Engineer: The target is coenzyme PQQ synthesis protein D (PqqD) from Micrococcaceae, and the binder is a nanobody.

Target sequence: MRKNTTRTVEAGDVFQPSPKITFNVDDDGVTVFDARGGTYWRGNATAADVMAAIEQNLQVGDVVDKISESYGVDPHRVRRDVHALIGELQQSGIIRRVSL

Starting nanobody: QVQLQESGGGTVQPGGSLKLSCSAAPENGLRIDLMGWFRQAPGQEREFVAGIDLRTGITYYADSVKGRFTISRDNAMNAVYLQMNSVKAEDTAVYYCAAMALEYTGGSGPATRYWGQGTQVTVSS

Folding the sequences together gives this model.
């Protein structure tokens, strides 16, 4: 059983932006720039809200609750989408898990 | 598709200055979010030099050029400029203008990078 190696996103996890990442929120979402690699990533309004919550050091479960309340959407659906987005952001090197 | 036209390359002495220019011609209403410069020396990977967000004017620099190079924009001309001051031998490279534009899908993801043909900068005594 190799659960510790999968990097599965869990409700109790806390993430933070990676070093040297700059992001900017605009009317349509968020843009992210990584100065070391010169890479550019763009997210929608939901991604902007997730990035803002991550910057506040919220647990993933709290991020899900905050977004579900803000949009009036079923928390189970929001959880799935937020967990997938956080996984993508982690794989792209934009955010990283905080160890406890 | 984005067509990019660089100019201003050439030979410059160490400690000297040079200004590069790039204009962009995007096709099909493609919105360019960021323009900038990369460089590639022989046998090296293309590396980021400087960039500017075309909506906000926020600038980005590689550590190796901070304080020596300045990127600027002219949105009316759809152009960006790289002022290279206090140049060093290690600045010798082909400089590529780059544009970064998002797909029209409306989703999240990395921007597509479009490249110019490059302009040679040579720092030589």
């Amino acid at each position: 059983m190799r659960k510790n190696t999968t990097r599965t996103v869990e409700a109790g996890d806390v993430f933070q932006p990676s070093p040297k990442i700059t992001f900017n929120v605009d009317d349509d979402g968020v843009t992210v720039f990584d100065a070391r690699g010169g890479t550019y990533w763009r997210g929608n309004a939901t991604a902007a809200d997730v990035m803002a919550a991550i910057e506040q050091n919220l647990q993933v479960g709290d991020v899900v609750d905050k977004i579900s309340e803000s949009y009036g959407v079923d928390p189970h659906r929001v959880r799935r989408d937020v967990h997938a987005l956080i996984g993508e952001l982690q794989q792209s090197g934009i955010i990283r898990r905080v160890s406890l | 598709q984005v067509q990019l036209q660089e100019s201003g390359g050439g030979t410059v002495q160490p400690g000297g200055s040079l200004k590069l220019s790039c204009s962009a011609a995007p096709e099909n209403g493609l919105r360019i979010d960021l323009m900038g410069w990369f460089r590639q020396a022989p046998g090296q990977e293309r590396e980021f030099v400087a960039g500017i967000d075309l909506r906000t004017g926020i600038t980005y620099y590689a550590d190796s050029v901070k304080g020596r190079f300045t990127i600027s924009r002219d949105n009316a001309m759809n152009a960006v400029y790289l002022q290279m001051n206090s140049v060093k031998a290690e600045d010798t490279a082909v400089y590529y203008c780059a544009a970064m534009a998002l797909e029209y899908t409306g989703g999240s993801g990395p921007a597509t990078r479009y490249w110019g043909q490059g302009t040679q900068v040579t720092v030589s005594s």

Where is the site?

Analyst: It centres on the target's strands, around F33, Y40, W41 and R42. Numbering is sequential along each chain, with no antibody scheme. Every structure and binding outcome here is predicted, not measured.

Engineer: If the nanobody's P110R variant were built, would it be expected to beat the start, our first reference?

Analyst: Probably not; they'd be about even. This CDR3 position trades proline's contact with target W41 for arginine's with T39. The substitution is not kept.

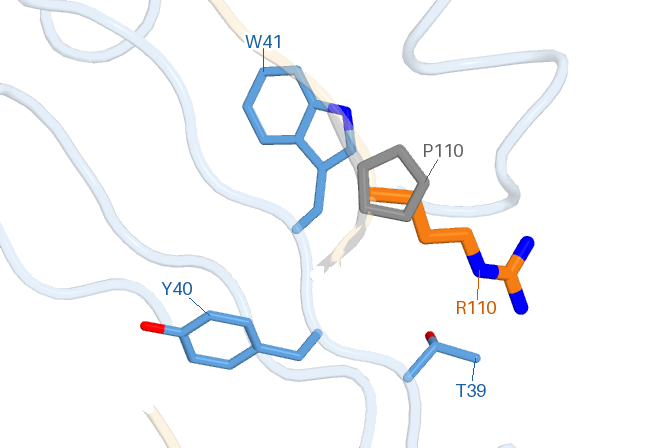
P110R, with the old side chain gray, the new one orange and target T39, Y40 and W41 blue. Only one of the repeated predictions is pictured each time, with dashes for its possible hydrogen bonds; the text goes by what most predictions agree on, which may be fewer bonds.

Engineer: What's the effect of R113L on binding?

Analyst: Negative, by prediction. In CDR3, R113 only grazes target G37 and G38, yet the leucine variant has no reliable placement. Such light contacts don't explain the loss.

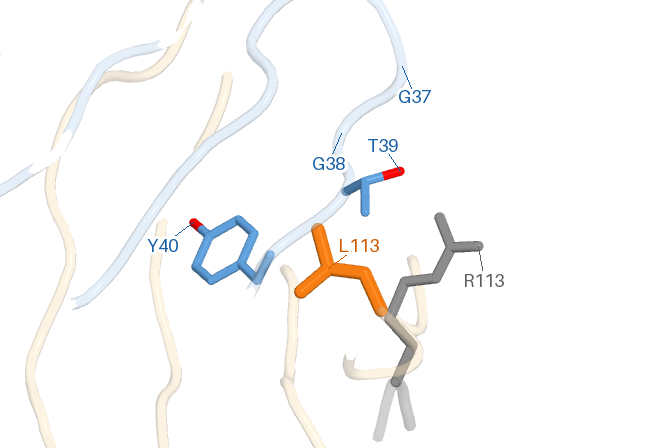
R113L beside target G37, G38, T39 and Y40.

Engineer: Where does G107Y/S108G/P110L land relative to the reference?

Analyst: Above it in predicted binding, so it becomes the reference. In CDR3, G107 merely brushed target R42. Y107 lies against target N44, T46, D81 and L85, hydrogen-bonding to D81 and, backbone to backbone, to N44. G108 gives up serine's packing on target W41 and its bond to N44, while L110 keeps target W41 and adds S92.

Elsewhere, binder D33 gains a salt bridge to target R42, and binder M100 leaves target Y40. Tyrosine's broad ring and polar tip plausibly suit this mixed surface, but the step isolates no substitution.

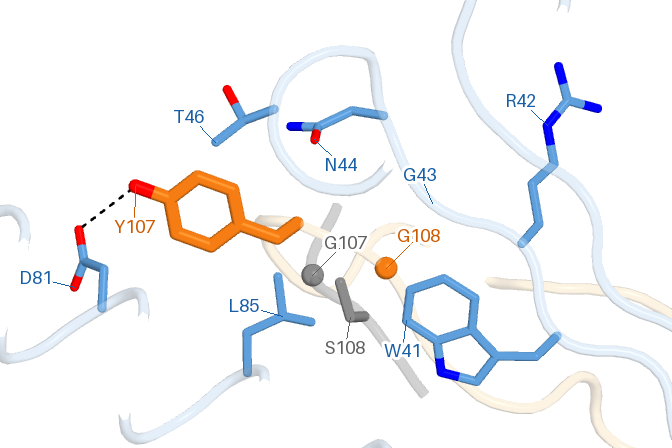
G107Y/S108G near target W41, N44, D81 and L85, with the old binder laid onto the new pose.

Engineer: Would N28S/L102V beat that reference?

Analyst: Most likely, yes, and it is carried forward. Position 28 in CDR1 makes no steady contact either way. In CDR3, L102 touched target R42, whereas V102 meets both Y40 and R42, and binder Y104 gains target G43. The shorter, branched valine may seat the loop better, though N28S could contribute.

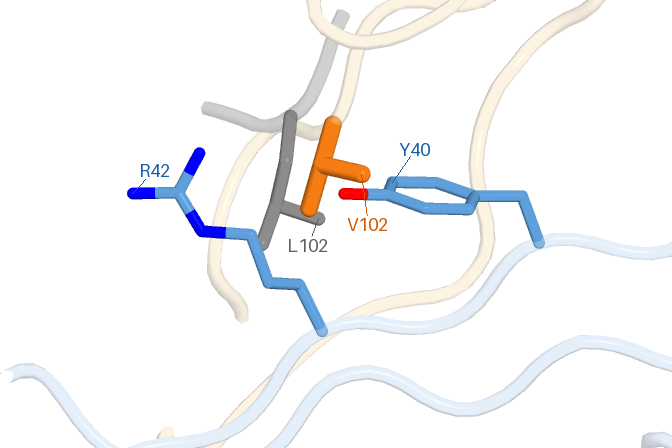
L102V beside target Y40 and R42.

Engineer: What's the effect of Y60W/G108Y/G109R?

Analyst: Strongly negative, with no dependable complex predicted. In the reference, CDR2's Y60 rests on target T22 and F33, binder G108 skims the target, and binder G109 bonds to target R42 through their backbones. Larger side chains may crowd these spots.

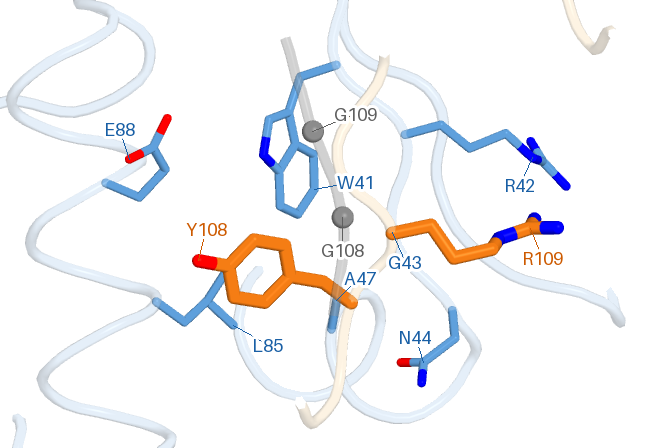
G108Y/G109R near target W41, R42, N44 and E88.

Engineer: Where does I58P/Y104W/G108L land?

Analyst: Far below the reference, and its predicted placement is uncertain. CDR2's I58 had contacted target N24, and CDR3's Y104 target R42, G43 and N44. Proline could distort the backbone, or the added bulk may not fit.

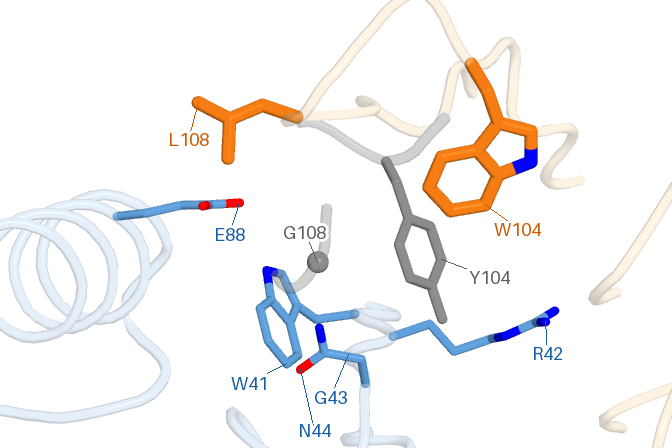
Y104W/G108L on the earlier pose, near target R42, G43 and N44.

Engineer: If built, would I58L/Y60N/Y107T be expected to beat the reference?

Analyst: Probably not; it is predicted to fall far short. No convincing pose emerges. Small polar residues replace the rings that covered target T22 and F33 and the D81 and L85 patch, possibly leaving too little packing.

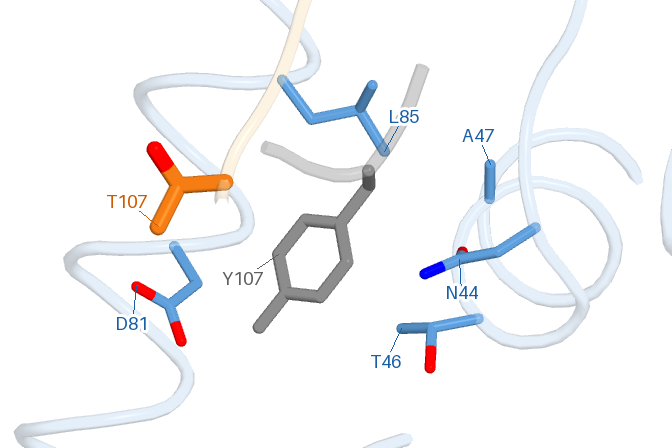
Y107T on the earlier pose, near target N44, D81 and L85.

Engineer: What does L34G/Y107R/G109K do to binding?

Analyst: The predicted effect is strongly negative, and the docking is unresolved. CDR1 loses the leucine that lay against target F33 and Y40. CDR3 loses Y107's ring and gains positive charges, which target R42 may repel.

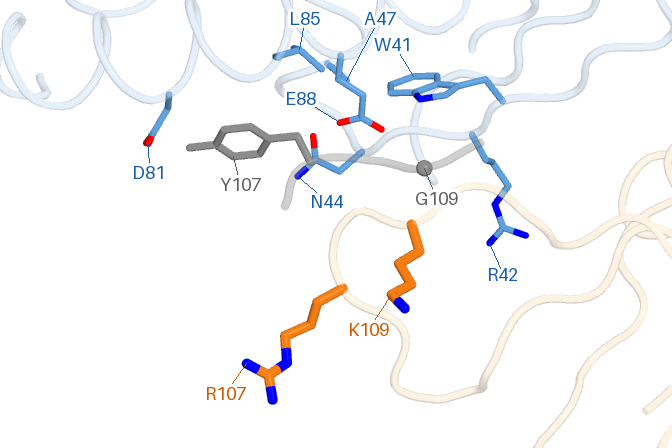
Y107R/G109K on the earlier pose, near target R42, D81 and E88.

Engineer: Where does Y60M alone land?

Analyst: Far below the reference in the predictions, without a trustworthy pose. This single substitution suggests that flexible methionine cannot replace a flat aromatic ring against target T22 and F33.

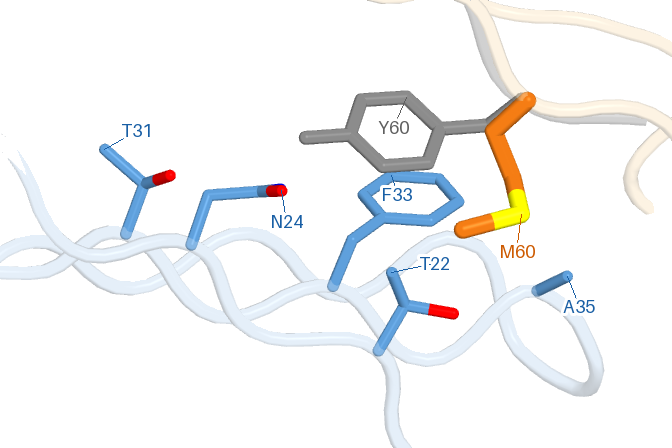
Y60M on the earlier pose, near target T22, N24 and F33.

Engineer: Would V102L/G108S/L110E beat the reference?

Analyst: Probably not; it would trail badly, and its position is unclear. Binder positions 102 and 108 revert to their starting residues, while glutamate replaces the leucine against target W41 and S92. Burying a charge there may be costly, but the reversions could matter too.

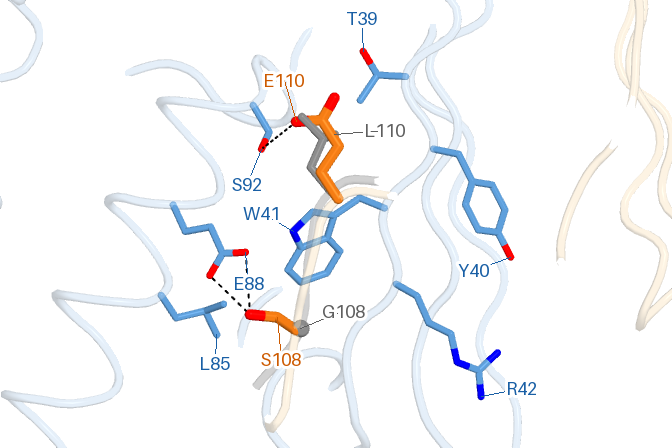
G108S/L110E near target W41, R42, E88 and S92.

Engineer: What's the effect of G109F alone?

Analyst: Strongly negative; the prediction settles on no clear arrangement. Binder G109 hydrogen-bonds to the backbone of target R42, and that close approach probably leaves no room for a phenyl ring.

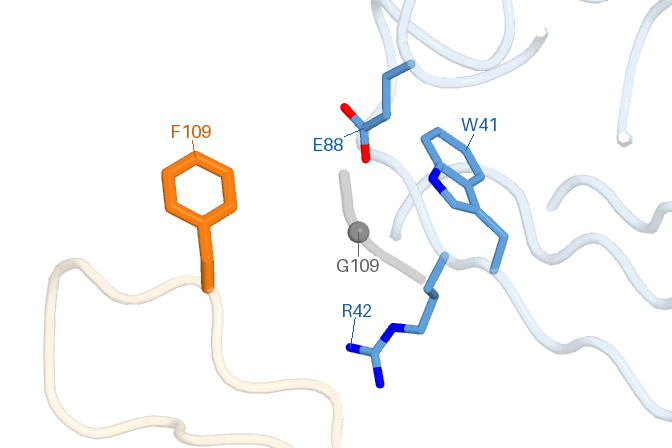
G109F on the earlier pose, near target W41, R42 and E88.

Engineer: Where does D33N/G108R/L110W land?

Analyst: Far below the reference, with no reliable modelled fit. CDR1's D33 had touched target Y40 and paired with R42, a salt bridge that neutral asparagine cannot make. The larger CDR3 residues may also crowd target W41.

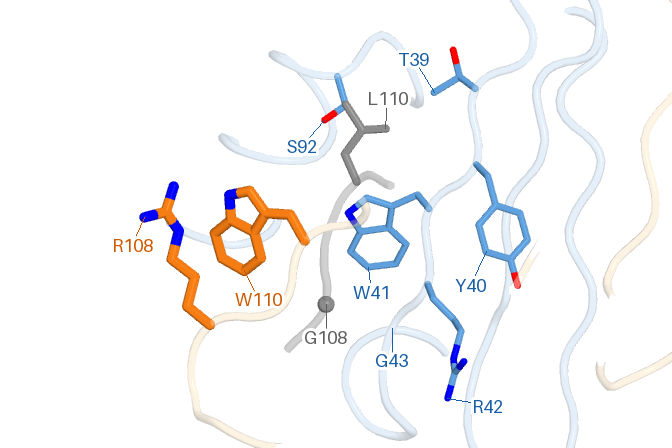
G108R/L110W on the earlier pose, near target W41, R42 and S92.

Engineer: Assuming R31F/Y60F/Y107A were built, would it beat the reference?

Analyst: Probably not; it would fall far short. In CDR1, R31 sat near the like charge of target R42, and F31 makes no lasting contact. Binder F60 keeps target F33 but loses T22. Binder A107 retains the backbone bond to target N44 and contact with L85, but loses T46 and D81. Binder L34 also leaves target F33. The thinner interface seems to outweigh any relief from repulsion.

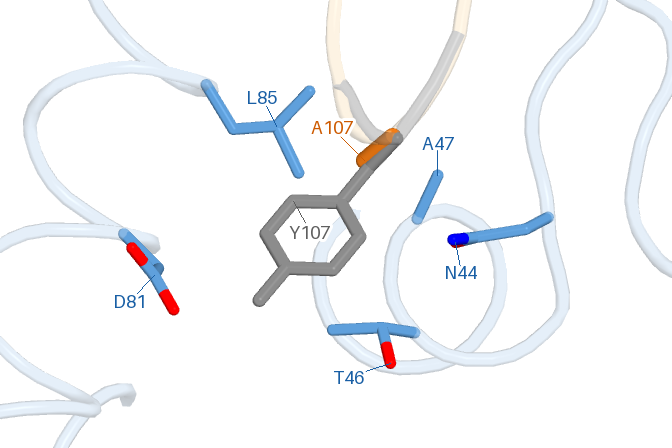
Y107A near target N44, T46, D81 and L85.

Engineer: What's the effect of D33P/Y107S/A111D?

Analyst: Strongly negative by prediction, with the binding geometry in doubt. The step removes the charge paired with target R42 and the ring against target L85. CDR3's A111 had nestled against target Y40 with a backbone bond, where a charged aspartate may fit poorly.

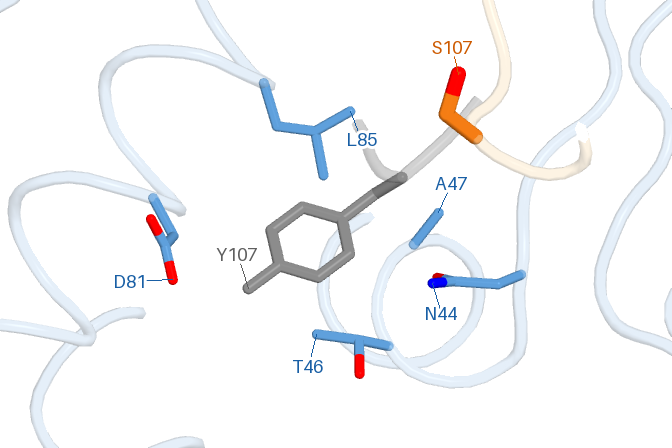
Y107S on the earlier pose, near target N44, D81 and L85.

Engineer: Where does D33R/T105R/G109F land?

Analyst: Far below the reference, with no credible computed pose. Binder D33's attraction to target R42 could turn to repulsion, while CDR3's T105 had only brushed target E88. G109F was very damaging alone, so the others' share is unknown.

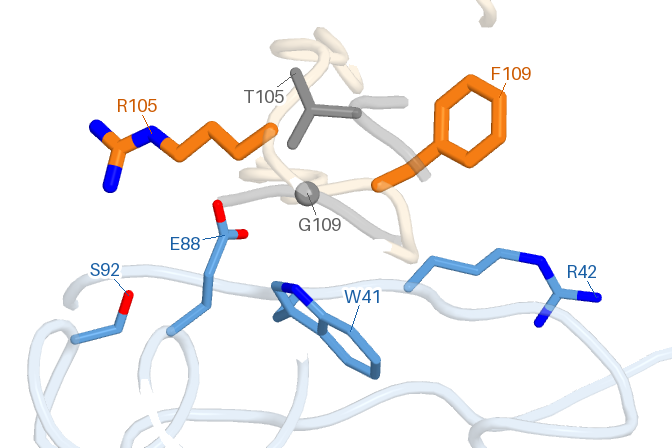
T105R/G109F near target W41, R42, E88 and S92.

Engineer: Would Y60L/Y107P/L110I beat the reference?

Analyst: Probably not; it is predicted to fall far short, with no well-defined complex. The binder loses both the tyrosine on target T22 and F33 and the one reaching target D81 and L85. Proline may also disturb the backbone pairing with target N44, and isoleucine could sit differently against target W41. The step doesn't separate these effects.

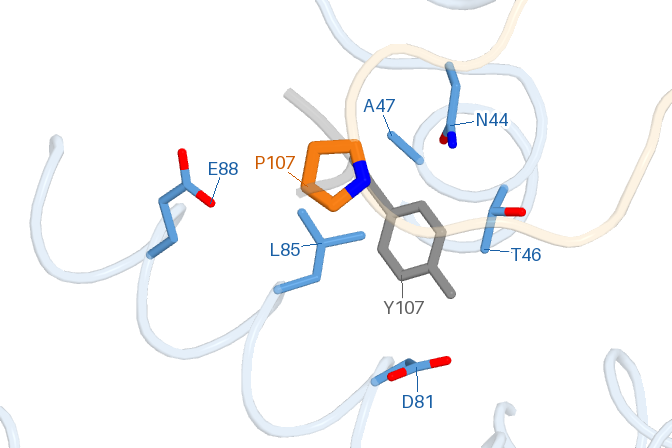
Y107P near target N44, T46, D81 and L85.

Engineer: What's the effect of E103D?

Analyst: Positive, by prediction, and it becomes the reference. Neither acid at this CDR3 position touches the target steadily. However, binder V102 gains a backbone hydrogen bond to target R42, and binder R55 no longer sits near that arginine's like charge. The shorter side chain may help indirectly by adjusting the loop.

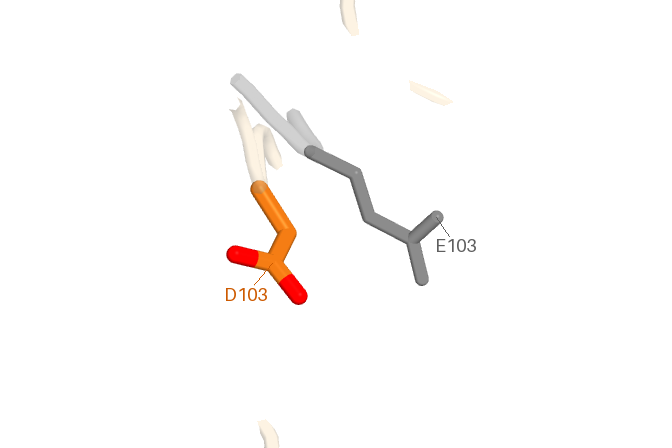
E103D, with no target residue close enough to be drawn.

Engineer: Which design is best overall?

Analyst: The one carrying N28S/L102V/E103D/G107Y/S108G/P110L. It is predicted to bind far better than the start, with moderate confidence in its interface.

Its sequence: QVQLQESGGGTVQPGGSLKLSCSAAPESGLRIDLMGWFRQAPGQEREFVAGIDLRTGITYYADSVKGRFTISRDNAMNAVYLQMNSVKAEDTAVYYCAAMAVDYTGYGGLATRYWGQGTQVTVSS

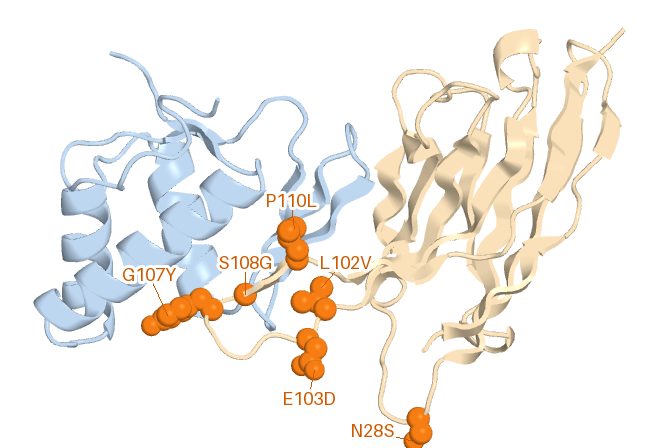
The final complex, with the target pale blue, the binder pale orange and side chains that differ from the start as orange spheres.

Engineer: What does this target want from a binder?

Analyst: The predictions favor a CDR3 whose backbone pairs with target Y40, R42 and N44, through binder A111, G109 and Y107. They favor tyrosine at 107 reaching target D81 and L85, glycine at 108, leucine at 110 against target W41, and compact valine at 102, although these arrived in groups. Aspartate at 103 appears to help indirectly.

Outside CDR3, binder Y60 and L34 cover target F33 with aromatic and aliphatic side chains, while binder D33, R55 and D63 offer opposite charges to target R42, D26 and K20.

Single substitutions argue against phenylalanine at binder position 109, methionine at 60 and leucine at 113. Combined steps suggest, less firmly, avoiding bulk at 108 and the loss of Y107's ring or D33's charge.